# Side-chain swaps in a nanobody directed at toxin YoeB

## The starting design and its site

The starting design is a 120-residue nanobody (VHH) modelled against a surface of strands and loops on the bacterial toxin YoeB. Structures and outcomes alike are computed rather than measured, with the effect of each swap inferred from the predicted interface.

Target sequence: MSERKLAWTDEAWKDYIYWQSQDKKTLKRINKLIKETKSLPFEGIGKPEPLKENLSGFWSRRIDDTNRLVYAVDDDYLTIISCRYHYQL

Starting design: EVQLLESGGGEVQPGGSLRLSCAASGFTRPLKIMSWYRQAPGKQREWVSVIESDETTQYAESVKGRFTISRDNAKNTLYLQMSSLRAEDTAVYYCAKRKGGFADPDGYYWGQGTLVTVKP

Predicted complex (target, then binder):
């Protein structure tokens, strides 16, 4: 069973609030990704992949063609870094 | 103080094998997630593999089927068994542990690294 707590950066929370008012289908997808990431942080839906370069240490899952869920995982927390836009370096 | 110390690197012929070790010390709780990264000359550091406390593992596609991550919790030691080595595997290999708390990409403990050289 997952014991990880969920944390949000200010940017991620802003993105999440944006989706609540703009697109409930996208919000539901994000919720599904977060639920799976809490228990399976490195595999599963959305093709989880590690990020490179200045974001090495973060992971990404696909929300849709445009948007990515970017997150970090440690022993105690799943931290959502952002959940809007396609991450590019 | 928290320390990670890698060992086992060296020179090897293509197709050869090496086993890397990472001794972890100074942690006050059992370690859950541990990772291997590598950095080839002139390139950015890249993720290689991760293992969780239940021994669930994942690998970068470039090493899947050739590398095996494992751990010995009694010794607080992480291992990377590397087989079928190729020239592109030449890199400094780092053991890594993400610090608790926040969203900092630099929020890892890193070892000093151990050099693996696969001769052409």

Numbering is sequential along each chain and follows no antibody scheme. All swaps are in the binder.

The target's acidic run of Asp74, Asp75 and Asp76 meets CDR1 and CDR3. Binder Arg29 and Lys97 form salt bridges with Asp76 and Asp75, respectively. Backbone hydrogen bonds join binder Lys32 and Ile33 to Asp75, and binder Gly101 to Asp74. Binder Ile33, Val50, Glu52 and Gln58 gather around target Phe42. Arg98, Pro105 and Tyr108 of CDR3 cover the area around target Gly57, Phe58 and Ala72, while framework Trp47 lies against target Pro50 and Trp59.

Each step is made from, and compared with, the best design so far, called the reference.

## CDR1 and CDR2 around target Phe42

Step 1. Modelling I33Q suggests much poorer binding to the target. In CDR1, Ile33 rests against target Phe42, Val73 and Asp74, whereas the glutamine variant cannot be placed reliably. A polar amide is probably a poor substitute for hydrocarbon beside the phenyl ring. The starting design remains the reference.

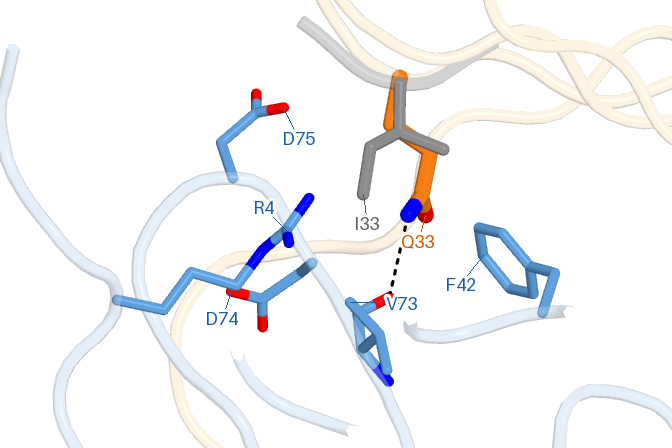
The I33Q swap near target Phe42, Val73 and Asp74, with the old side chain in gray, the new one in orange and target residues in blue. In every panel, a dashed line is a polar contact in that particular model; the description keeps to bonds found in a majority of the models.

Step 2. The effect of K32N+I33V is a large fall in predicted affinity. Both original CDR1 residues make backbone hydrogen bonds to target Asp75, and the variant has no dependable pose. The shorter valine may fill the space by target Phe42 less well, although the swaps cannot be judged separately. Neither is kept.

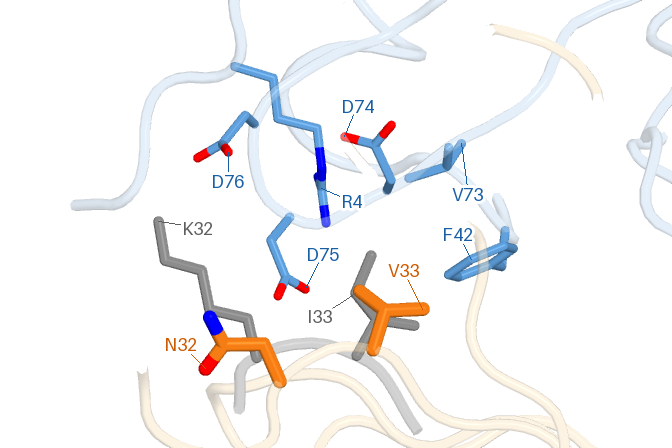
K32N+I33V beside target Phe42, Asp74, Asp75 and Asp76.

Step 3. Predicted binding by the L31P+E55K+Q58H+Y108F variant surpasses that of the reference. In CDR2, His58 keeps the glutamine's contact with target Phe42 and also reaches target Glu43, plausibly because a polar ring suits both aromatic and acidic neighbours. Binder Phe108 still lies on target Gly57 but lacks the hydroxyl that bonded to its backbone, and binder Arg98 now makes a hydrogen bond there. Binder position 31 only grazes target Asp75, and position 55 has no consistent partner before or after. No single swap can be credited, and all four enter the new reference.

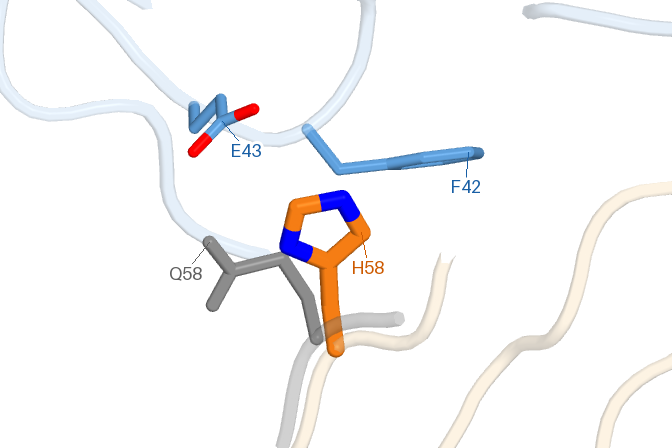
Q58H next to target Phe42 and Glu43.

## The acidic run and its surroundings

Step 4. Evaluation of K32S+R98H points to much weaker predicted binding. Binder Ser32 stays against target Asp75 without the backbone hydrogen bond. In CDR3, His98 touches target Ala72 but gives up the arginine's contact with Asp74 and its bond to the Gly57 backbone. Binder Lys97 also loses its salt bridge. New contacts from framework Tyr37 to target Ser56 and Gly57 apparently do not make up for this, and the pair is dropped.

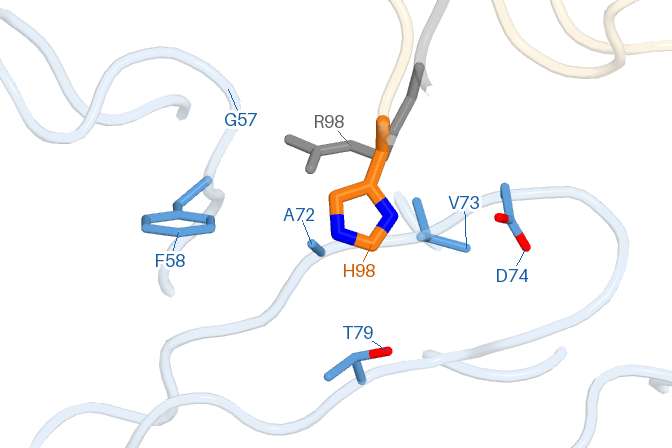
R98H among target Gly57, Phe58, Ala72 and Asp74.

Step 5. Introducing R29K+I33L leaves predicted affinity about the same. Binder Lys29 preserves the salt bridge to target Asp76. Binder Leu33 keeps the isoleucine's contacts and adds target Val73, while binder Glu52 parts from target Arg4 and Phe42. Conserving the positive charge and the aliphatic bulk seems sufficient here. The reference is unchanged.

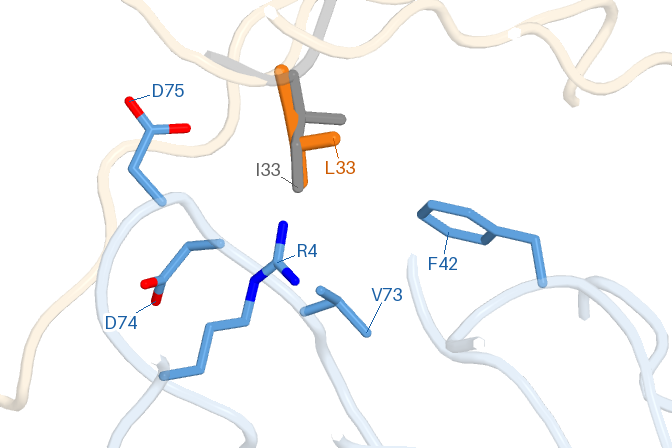
I33L against target Phe42, Val73 and Asp74.

Step 6. Computed binding by the K97I variant falls far behind that of the reference. Isoleucine cannot replace the salt bridge from Lys97, at the base of CDR3, to target Asp75, and no reliable complex emerges. This isolated swap suggests that the aspartate needs a positive partner, and the lysine stays.

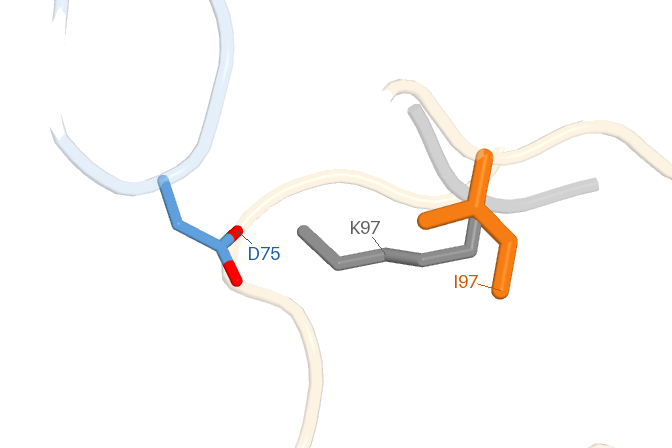
K97I opposite target Asp75.

Step 7. Modelling I33Y+E52M indicates far poorer binding. In the reference, binder Ile33 and Glu52 both touch target Phe42, and the glutamate pairs with target Arg4. The variant's placement is uncertain, so crowding by the larger tyrosine and loss of the acidic group are only possible explanations. Both swaps are set aside.

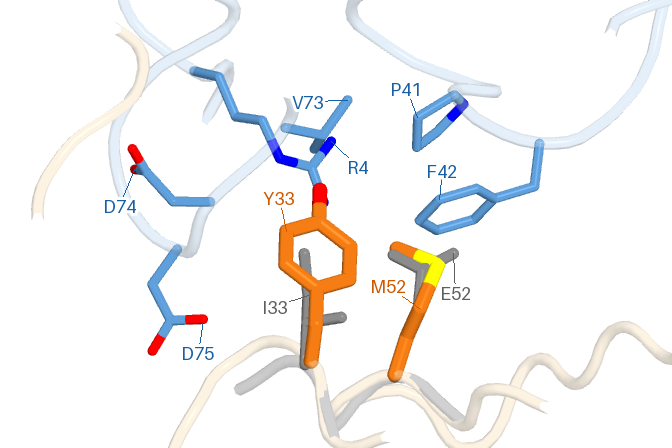
I33Y+E52M laid onto the earlier design's pose, near target Arg4, Phe42 and Asp74.

Step 8. The G100P swap raises predicted affinity by a wide margin. Gly100 of CDR3 only brushes target Asp74, and proline is similarly peripheral, lightly touching target Asp74, Asp76 and Tyr77. Elsewhere, binder Tyr37 gains contact with target Gly57 and binder Pro105 with target Leu55, while binder Glu52 loses its salt bridge. The proline's own contacts hardly explain the gain. Its ring restricts the backbone and may hold CDR3 in a shape that fits the target. This variant becomes the reference.

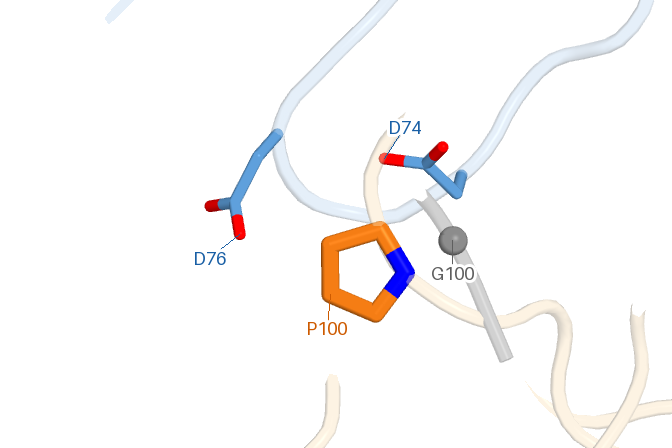
G100P near target Asp74 and Asp76.

## The surface from target Gly57 to Asp75

Step 9. Predicted binding by the K32S+R98N+D104G+D106T variant trails the reference by a long way. Binder Ser32 keeps its backbone bond to target Asp75 and adds a further hydrogen bond. Binder Asn98 bonds to the backbone of target Val73 but no longer reaches Ala72. The replaced CDR3 aspartates had only marginal contacts. Framework Tyr37 leaves target Gly57, and framework Arg45 loses a backbone hydrogen bond that it makes to target Ser56 in the reference. These losses may outweigh the new bonds, but no swap is isolated, and none is kept.

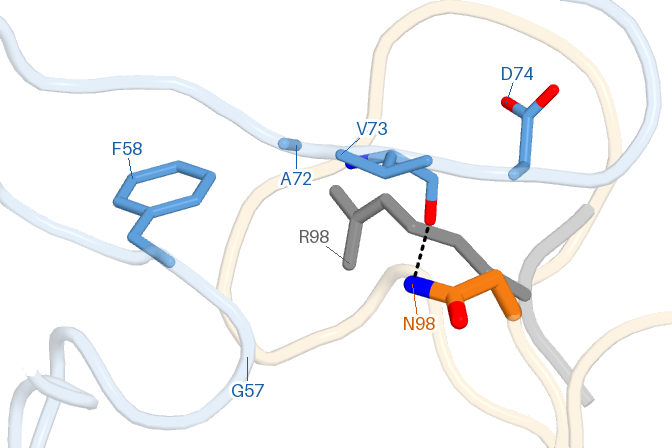
R98N beside target Ala72, Val73 and Asp74.

Step 10. Calculations on R98K+F108T suggest much poorer binding. Binder Lys98 keeps the charge and touches target Gly57 and Asp74, but not Ala72. Binder Thr108 lacks the ring that covered Gly57 and finds no stable partner. Binder Tyr37, Arg45 and Pro105 also lose contacts along the target loop from Leu55 to Gly57, so the pair seems to loosen this whole edge. The reference stands.

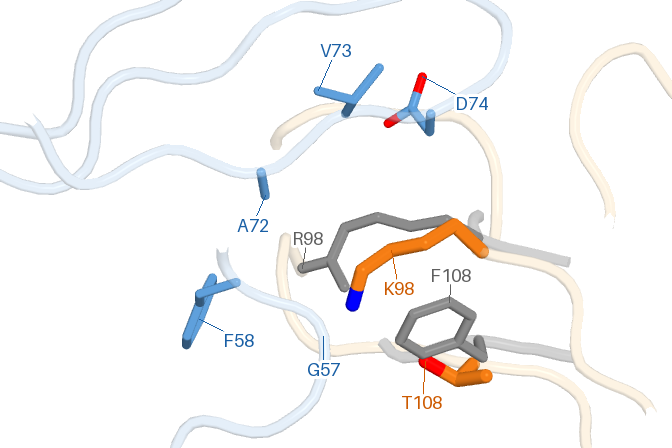
R98K+F108T with target Gly57, Phe58, Ala72 and Asp74.

Step 11. The effect of K32V+F102S is a rise in predicted affinity. In CDR1, Val32 retains the packing and backbone hydrogen bond at target Asp75, so neither requires a lysine. In CDR3, Ser102 skims target Ala72 and Asp74, as the phenylalanine did, and also Thr79. The contacts change too little to explain the gain or assign it to either swap. Both are carried into the new reference.

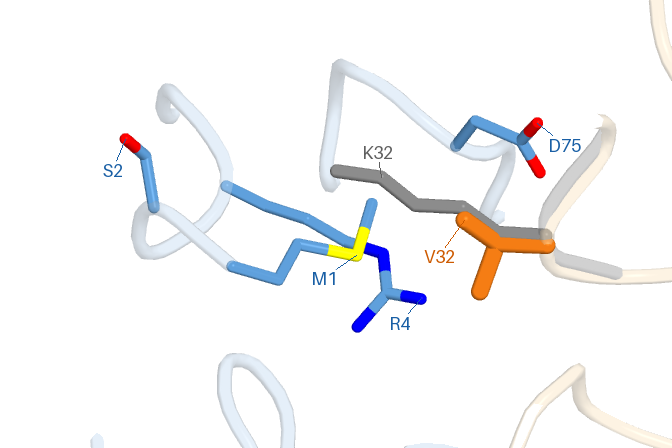
K32V near target Met1, Ser2, Arg4 and Asp75.

Step 12. Modelled binding by the R98G variant lies far below that of the reference. Binder Arg98 spans this surface, lying on target Ala72 and Asp74 while donating a hydrogen bond to the Gly57 backbone. Glycine removes the entire side chain and leaves no trustworthy pose, which suggests that the arginine anchors CDR3. The swap is not kept.

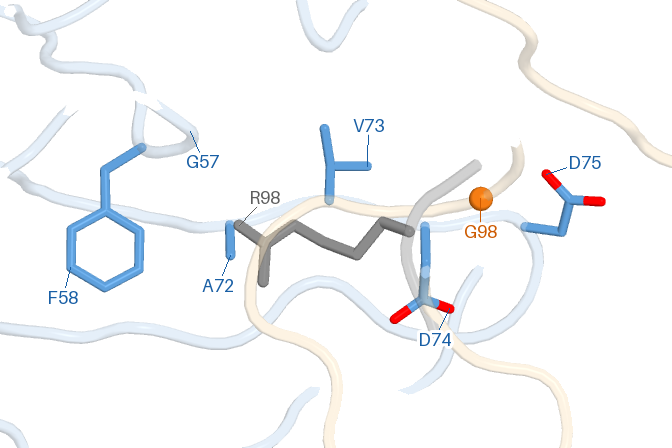
R98G superimposed on the earlier design's pose, with target Gly57, Ala72 and Asp74.

Step 13. Modelling R98S suggests much weaker binding. Binder Ser98 touches target Asp74 and bonds to the Val73 backbone, but the links to Ala72 and Gly57 disappear. Framework Tyr37 and Arg45 also disengage, as in the asparagine-containing variant of step 9. A short polar side chain appears able to bond locally without bridging the site, and arginine is retained.

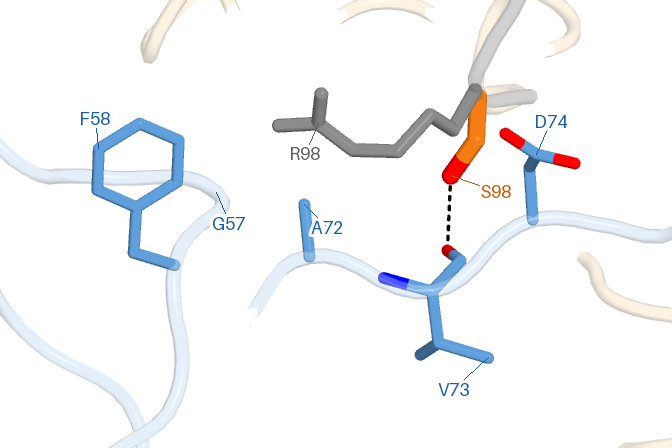
R98S among target Gly57, Ala72, Val73 and Asp74.

## The Phe42 patch and the CDR3 contact surface

Step 14. Introducing I33N+G101V sharply lowers predicted affinity. Asparagine puts a polar group where binder Ile33 met target Phe42, echoing step 1. Valine adds a branched side chain at binder Gly101, whose backbone bonds to target Asp74, and may distort the loop. With no reliable complex, either change could be responsible, and neither is adopted.

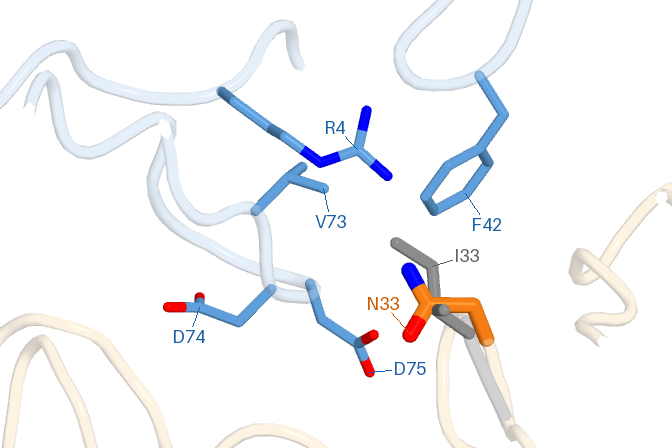
I33N laid onto the earlier design's pose, beside target Phe42, Val73 and Asp74.

Step 15. Expected binding by the E52L+D106E variant falls well short of the reference. Before the swaps, binder Glu52 leans on target Phe42 and binder Asp106 scarcely reaches target Ser56. Afterwards the binder has no well-defined placement. Leucine may be ill suited to a position near target Arg4, but these modest contacts do not account for so large a loss. The pair is discarded.

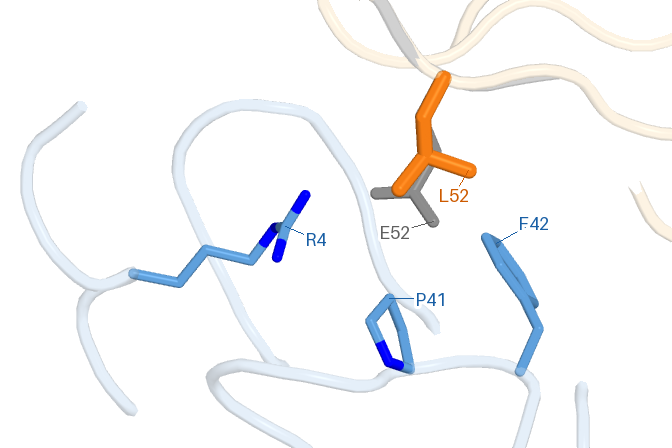
E52L superimposed on the earlier design's pose, near target Arg4, Pro41 and Phe42.

Step 16. Calculations on I33V+E52D+K97R+S102T indicate far poorer binding. Binder Arg97 keeps the salt bridge to target Asp75, binder Asp52 gains one to target Arg4, and binder Thr102 stays peripheral. However, the smaller Val33 of CDR1 loses target Asp74, and framework Tyr37 and Arg45 release target Gly57 and Ser56. Conservative swaps may together disturb the fit even when charges remain paired. Their separate roles are unresolved, and the reference is kept.

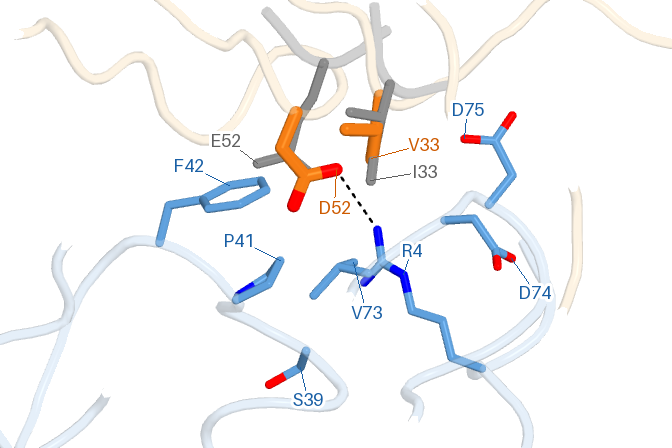
I33V+E52D with target Arg4, Phe42, Asp74 and Asp75.

Step 17. The effect of E52V+P105I is a steep drop in predicted affinity. In the reference, Pro105 of CDR3 nestles against target Leu55, Phe58 and Leu89, while Glu52 of CDR2 touches target Phe42. The variant cannot be positioned with confidence. Isoleucine is also nonpolar, so proline's shape may matter, but the swap at binder position 52 could equally be the cause. Neither goes forward.

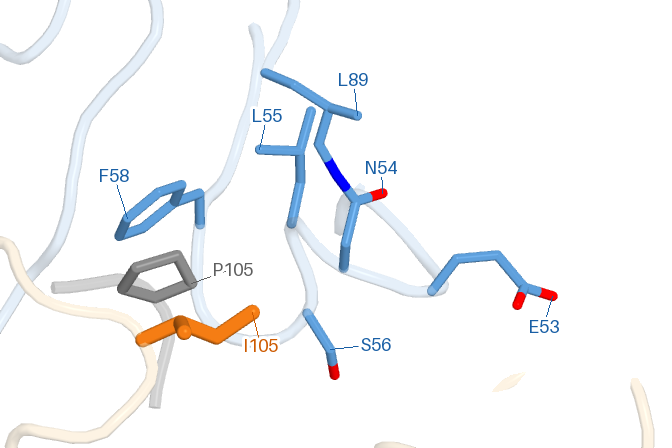
P105I beside target Leu55, Phe58 and Leu89.

Step 18. Predicted binding by the R98M variant trails that of the reference. Binder Met98 still lies against target Asp74 but loses Ala72 and the hydrogen bond to Gly57. Framework Tyr37 also leaves Gly57, while binder Glu52 regains its salt bridge to target Arg4. The penalty is smaller than with glycine or serine, suggesting that a long side chain supplies part of what arginine offers. The reference keeps Arg98.

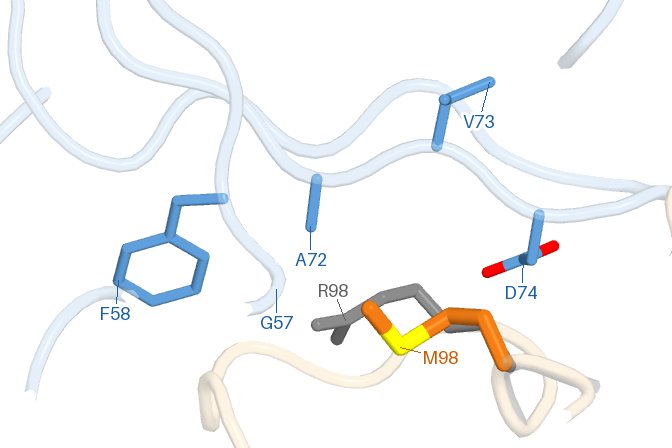
R98M among target Gly57, Phe58, Ala72 and Asp74.

## The interface as a whole

The best design of the series is the variant from step 11, which differs from the start by L31P+K32V+E55K+Q58H+G100P+F102S+Y108F. It is predicted to bind far better than the starting design, and its interface is modelled with confidence.

Final design: EVQLLESGGGEVQPGGSLRLSCAASGFTRPPVIMSWYRQAPGKQREWVSVIESDKTTHYAESVKGRFTISRDNAKNTLYLQMSSLRAEDTAVYYCAKRKPGSADPDGFYWGQGTLVTVKP

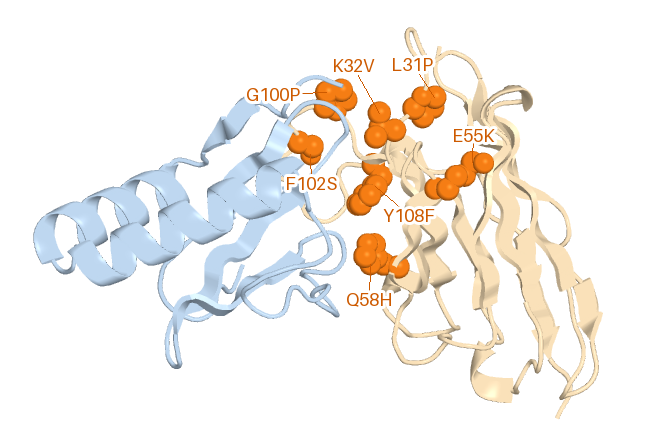
The whole final complex, with the target in pale blue, the binder in pale orange and the side chains that differ from the start as orange spheres.

The predictions favor a binder that meets the target's acidic run with positive charges and backbone hydrogen bonds. That means lysine at binder position 97, arginine or lysine at 29, and intact backbone contacts from 32, 33 and 101. Beside target Phe42, they favor isoleucine or leucine at binder position 33, accompanied by Val50, Glu52 and His58. Every variant replacing Glu52 ranks far lower, though always with other swaps present, and its salt bridge appears dispensable.

In CDR3, the predictions favor arginine at 98 for its reach and hydrogen bonding, and proline at 100, the only gain traced to a single swap. The best design also keeps Pro105 on the target's nonpolar patch, an aromatic ring at binder position 108, and framework Tyr37 and Arg45 against target Gly57 and Ser56. The changes to avoid are a polar side chain at binder position 33, loss of charge at 97 and replacement of Arg98, along with combinations that add a hydrogen bond or salt bridge while pulling the framework away from the target.